# Fitting a nanobody to an EVE domain-containing protein

The target is an EVE domain-containing protein from Streptomyces, possibly one domain of a longer chain. Its site consists mainly of a helix and the loops on either side.

Target sequence: MTIVQNWIYCLRPAQTLMDGELATKEWVSALSETLPDRELCLAARRYMEPGDRVWFYFATPVREIAALAEVRSAPYELPGGSGPRWKVAVALDPHATSALCDQPVPLVALANQHPQGVFRATAADLALLEAHAGLRRERAA

Starting nanobody: DVQLVESGGGLVQPGGSLRLSCAASESIAGIRVMAWYRQGPGEQRELVAVIRNNLRTVYADSVKGRFTISRDNAKNMVYLLMSNLRPEDTAVYYCNRSINAPWGQGTQVTVSS

Residues are numbered sequentially along each chain, not by an antibody scheme. All structures and binding effects here are computed predictions, not experimental findings.

The target helix presents Glu26, Trp27, Ser29, Ala30, Leu31, Glu33 and Thr34. At the start, the binder's framework covers much of it: Leu47 lies along the helix, and Tyr37 hydrogen bonds to the backbone of target Thr34. From the binder's variable loops, the CDRs, Arg32 and Arg52 form salt bridges with target Glu33.

## Round 1: Tyr59 to Val

If I change Tyr59 to Val in CDR2, does predicted binding go down?

Result: No, it holds steady, and the starting design stays. Tyr59 only grazes target Leu22 and Trp27, and valine still grazes Trp27, so the ring seems to contribute little. A hydrogen bond from binder Gln44 to target Arg38 disappears without evident cost.

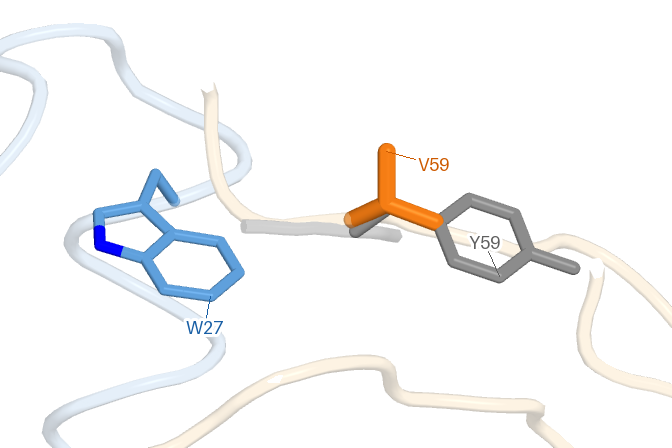
Tyr59 to Val beside target Trp27, with the old side chain gray, the new one orange and target residues blue. Dashes in these pictures mark polar contacts in a single prediction; the text follows the consensus of the predictions, so the two can differ.

## Round 2: Arg52 to Trp

With Arg52 changed to Trp in CDR2, is the binder predicted to hold more tightly than the best design so far?

Result: No, binding is essentially unchanged, and arginine stays. The salt bridge to target Glu33 gives way to packing against Ala30 and Glu33. Binder Val33 and Val50 also settle against the helix, while contacts with target Pro36 and Arg38 are lost. The added packing may offset these losses.

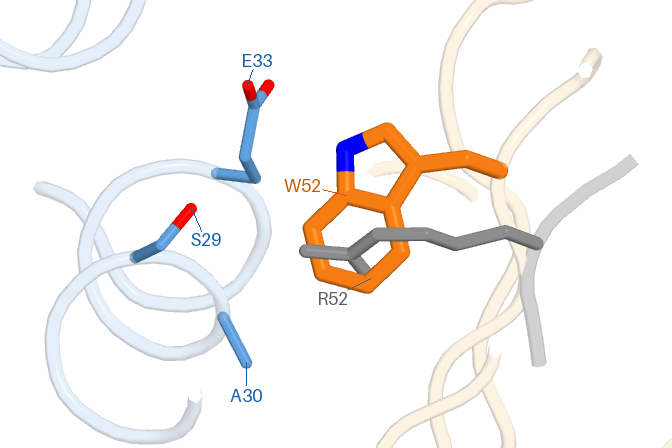
Arg52 to Trp, with target Ser29, Ala30 and Glu33.

## Round 3: Val50 to Phe

True or false: changing Val50 to Phe in CDR2 weakens predicted binding relative to the best design so far.

Result: True, by a wide margin. Val50 lightly touches target Ala30 and Thr34, whereas the variant cannot be placed reliably on the target. The gap over the helix is probably too narrow for a ring.

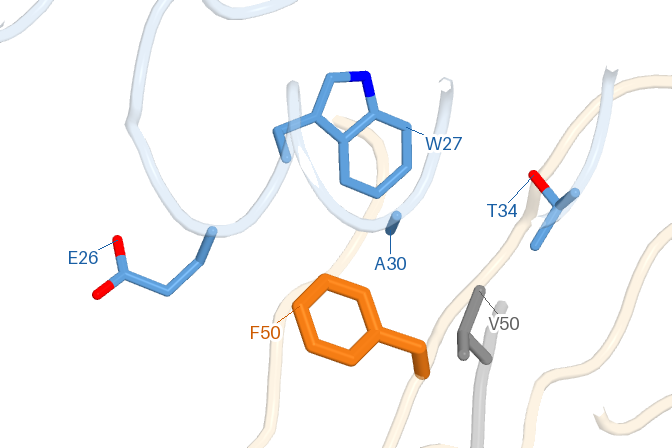
Val50 to Phe, with target Glu26, Trp27, Ala30 and Thr34.

## Round 4: Val58 to Tyr

Would changing Val58 to Tyr in CDR2 make predicted binding better or worse?

Result: Far worse than the best design so far. Valine rests against target Glu26 and Trp27, and with tyrosine no dependable binding arrangement emerges. A large aromatic group may crowd this end of the helix.

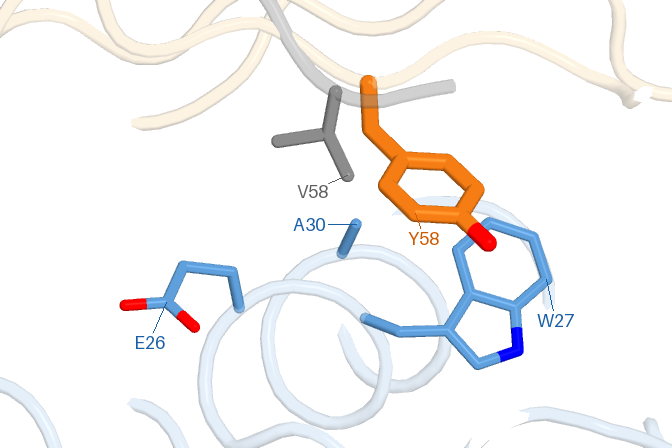
Val58 to Tyr, with target Glu26, Trp27 and Ala30.

## Round 5: Ile99 to Tyr

If I change Ile99 to Tyr in CDR3, does modelled binding fall?

Result: Yes, it drops. Ile99 makes a backbone-to-backbone hydrogen bond with target Thr34 and leans on Pro36. Tyrosine only brushes both, and binder Gln44 loses its bond to target Arg38. The bulky ring may hold the binder's backbone out of position.

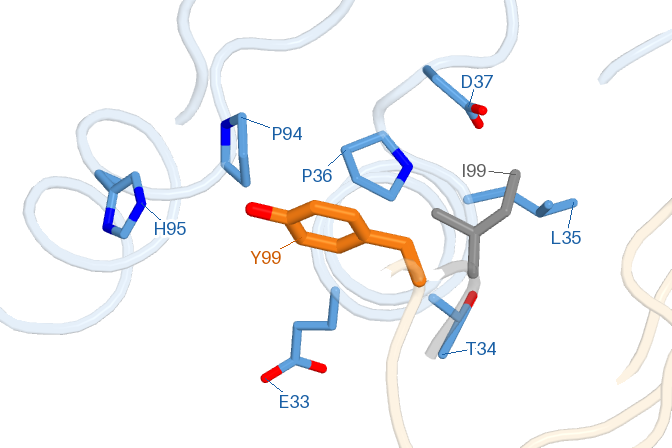
Ile99 to Tyr, with target residues including Thr34, Pro36 and Asp37.

## Round 6: Arg52 to Met

Is the Arg52 to Met variant expected to bind more tightly than the best design so far?

Result: No, binding is weaker. Methionine cannot make this CDR2 position's salt bridge to target Glu33, and the variant's placement is uncertain. Since tryptophan is tolerated, losing the charge is unlikely to be the whole story: methionine may lack the broad surface needed to compensate.

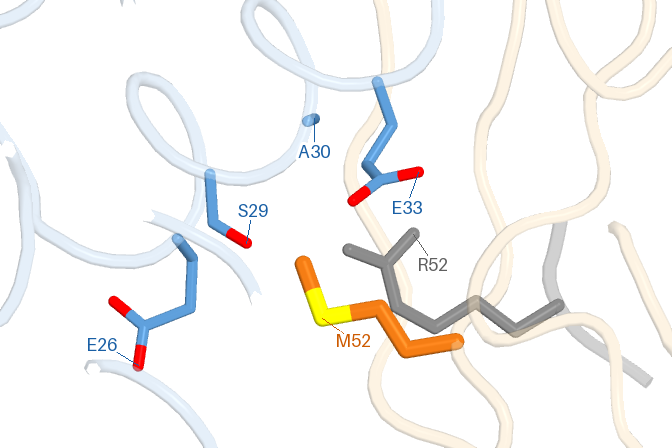
Arg52 to Met, with target Glu26, Ser29, Ala30 and Glu33.

## Round 7: Ala35 to Arg

True or false: with Ala35 changed to Arg in CDR1, predicted binding falls below that of the best design so far.

Result: True, far below. Alanine just reaches target Thr34, and the arginine variant finds no convincing fit. A long, charged side chain needs room and polar partners, which this spot probably lacks.

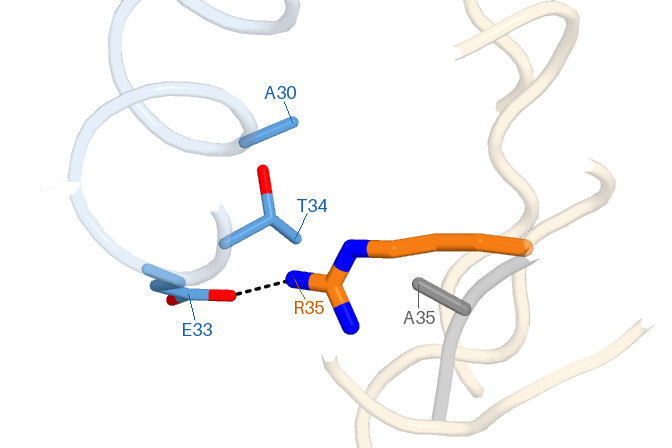
Ala35 to Arg, with target Ala30, Glu33 and Thr34.

## Round 8: Ser98 to Asn

Would changing Ser98 to Asn in CDR3 leave computed binding better or worse?

Result: Neither; it is about the same, and serine stays. Serine skims target Glu33 and Thr34, while asparagine packs against Thr34. Binder Val33 gains contact with target Glu33, but contacts with target Leu31, Pro36 and Arg38 are lost. Gains and losses appear to cancel.

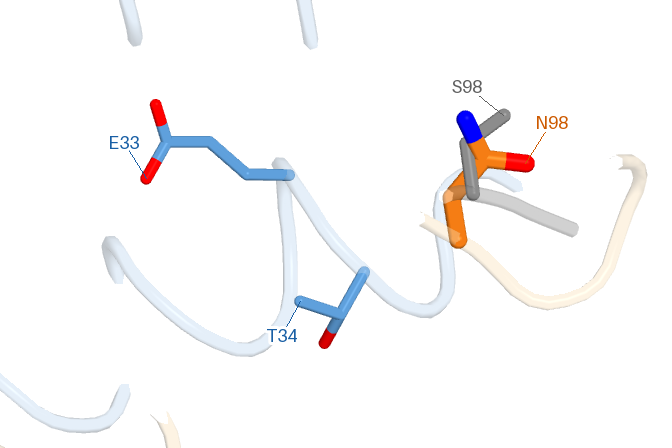
Ser98 to Asn, with target Glu33 and Thr34.

## Round 9: Arg97 to Thr and Ser98 to Tyr

True or false: changing Arg97 to Thr and Ser98 to Tyr, both in CDR3, weakens predicted binding.

Result: True, greatly, so the starting design remains the best so far. Both original residues lightly touch target Glu33, and Ser98 also grazes Thr34. The variant has no reliable placement. Lost positive charge or added bulk could be responsible, but the pair cannot be separated.

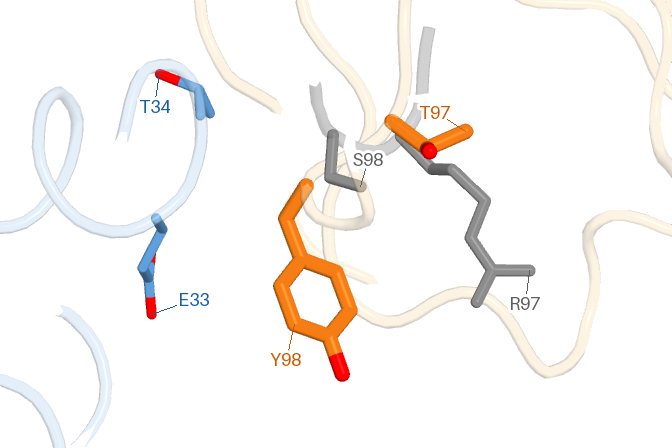
Arg97 to Thr and Ser98 to Tyr, with target Glu33 and Thr34.

## Round 10: Val33 to Ile and Leu55 to Gly

Does changing Val33 to Ile in CDR1 and Leu55 to Gly in CDR2 tighten predicted binding?

Result: Yes, it is tighter, and both changes carry forward. Valine only just reaches target Glu33 and Thr34, while isoleucine, one carbon larger, packs against both. Binder position 55 has no consistent target contact before or after. Better filling is a plausible explanation, though glycine could also help by letting its loop relax.

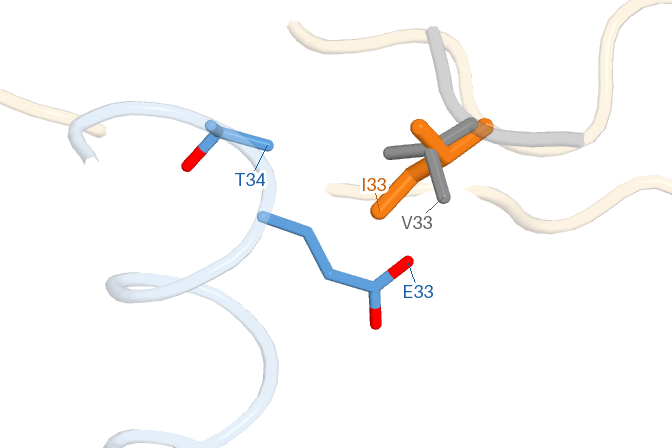
Val33 to Ile, with target Glu33 and Thr34.

## Round 11: Val50 to Leu

Would the Val50 to Leu variant be expected to bind better or worse than this new best design?

Result: Worse. In the current design, this CDR2 valine sits against target Ala30, and leucine does too. However, binder Ile33 loses its packing against target Thr34, and binder Arg52 loses a hydrogen bond to target Ser29. Even modest extra bulk seems to disturb the neighbors.

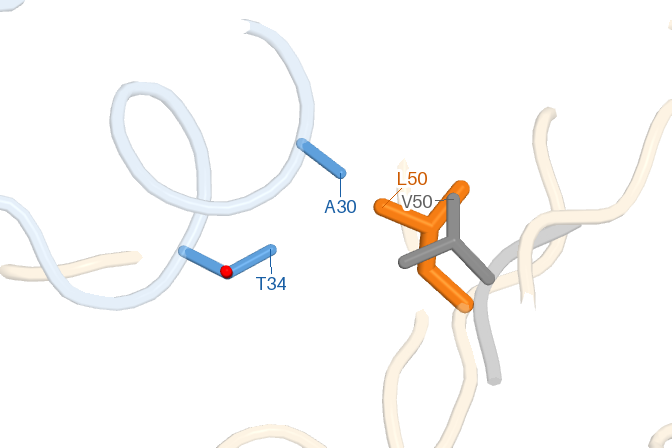
Val50 to Leu, with target Ala30 and Thr34.

## Round 12: Val58 to Ala

If I change Val58 to Ala in CDR2, does predicted binding go down?

Result: No, it goes up, and alanine is kept. Valine presses against target Glu26 and Trp27, whereas alanine retains only Trp27. Together with the tyrosine result, this suggests that a small side chain lets the helix sit more comfortably, perhaps by leaving room for charged Glu26.

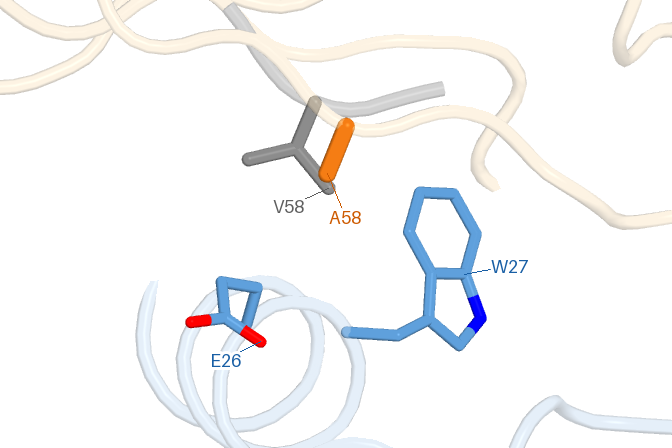
Val58 to Ala, with target Glu26 and Trp27.

## Round 13: Ala35 to Ile and Ser98 to Thr

Does changing Ala35 to Ile in CDR1 and Ser98 to Thr in CDR3 give tighter modelled binding than the best design so far?

Result: No, it is much weaker. Both small residues skim target Thr34, and serine also skims Glu33. With the larger, branched pair, no trustworthy complex emerges. Crowding at binder position 35 would echo round 7, but threonine may share the blame.

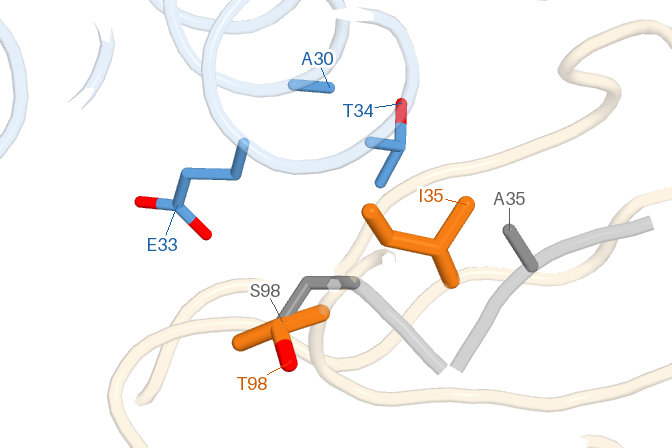
Ala35 to Ile and Ser98 to Thr, with target Ala30, Glu33 and Thr34.

## Round 14: Ile33 to Phe and Arg52 to Gln

True or false: changing Ile33 to Phe in CDR1 and Arg52 to Gln in CDR2 lowers predicted affinity.

Result: True, it falls below the best design so far. Phenylalanine keeps isoleucine's contacts with target Ala30, Glu33 and Thr34 and adds Ser29. Glutamine gives up arginine's salt bridge to target Glu33 and hydrogen bond to Ser29. Elsewhere, binder Arg32 gains a salt bridge to target Asp102, but binder Leu47 loses its packing against target Ala30 and Leu31. The losses apparently dominate, though neither change is tested alone.

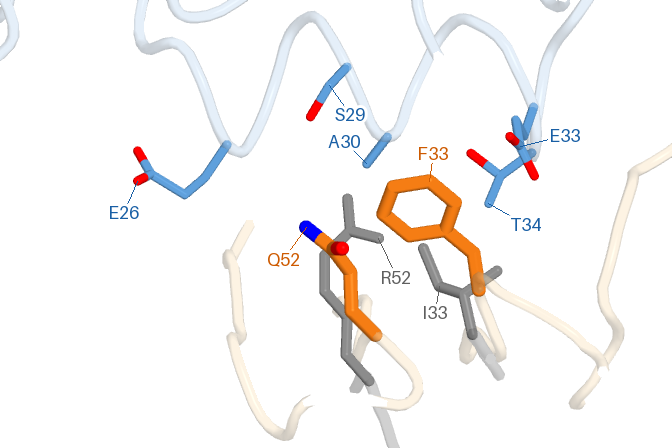
Ile33 to Phe and Arg52 to Gln, with target Ser29, Ala30, Glu33 and Thr34.

## Round 15: Ile33 to Asp

Would changing Ile33 to Asp in CDR1 make computed binding better or worse?

Result: Far worse than the best design so far. Isoleucine covers target Ala30, Glu33 and Thr34, while the aspartate variant cannot be positioned with confidence. Aspartate probably both removes nonpolar packing and repels target Glu33.

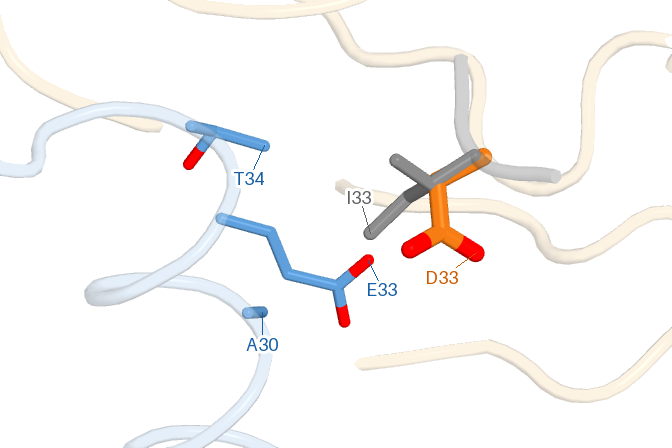
Ile33 to Asp, with the variant overlaid on the earlier design's pose beside target Ala30, Glu33 and Thr34.

## Round 16: Ile99 to Glu

If I change Ile99 to Glu in CDR3, does predicted binding drop?

Result: No, it rises, and the change is kept. By this stage Ile99 has no consistent target contact. Glutamate restores the backbone hydrogen bond with target Thr34, lies along Leu35, Pro36 and Asp37, and hydrogen bonds to the backbone of Asp37. That aspartate is also negative, but the new contacts seem to outweigh the repulsion. A flexible, polar side chain may follow this loop better than isoleucine or tyrosine.

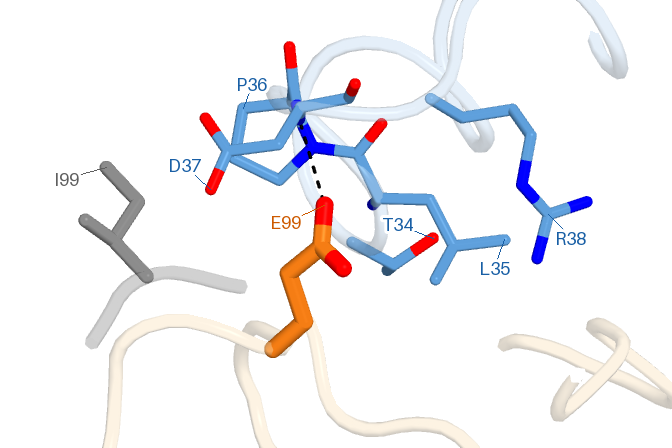
Ile99 to Glu, with the old binder overlaid on the new pose beside target Thr34 through Arg38.

## What this target wants from a binder

The best design overall combines Val33 to Ile, Leu55 to Gly, Val58 to Ala and Ile99 to Glu. It is predicted to bind far better than the start, with a confidently modelled interface.

Final nanobody: DVQLVESGGGLVQPGGSLRLSCAASESIAGIRIMAWYRQGPGEQRELVAVIRNNGRTAYADSVKGRFTISRDNAKNMVYLLMSNLRPEDTAVYYCNRSENAPWGQGTQVTVSS

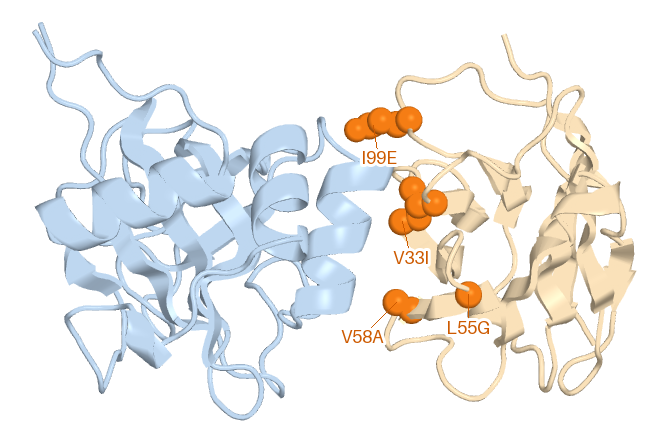
The final complex, with the target pale blue, the binder pale orange and side chains that differ from the start as orange spheres.

The predictions favor a close, largely nonpolar fit along the helix. Binder Ile33, Ala35, Leu47 and Val50 cover the patch around target Ala30 and Thr34, while binder Ala58 and Ala60 meet target Trp27. Nearby, binder Asp61 rests against target Leu22.

They also favor polar partners around that patch. Binder Arg52 engages target Ser29 and Glu33, although tryptophan there does about as well in the starting design, and binder Arg56 pairs with target Glu26. Binder Tyr37 and Glu99 hydrogen bond to the target's backbone where the helix ends and the loop begins.

They disfavor added bulk at binder positions 35, 50 and 58, aspartate at 33, methionine at 52 and tyrosine at 99. Overall, the predictions favor small side chains where the helix comes close, a medium aliphatic one at 33, and longer polar ones at the edges.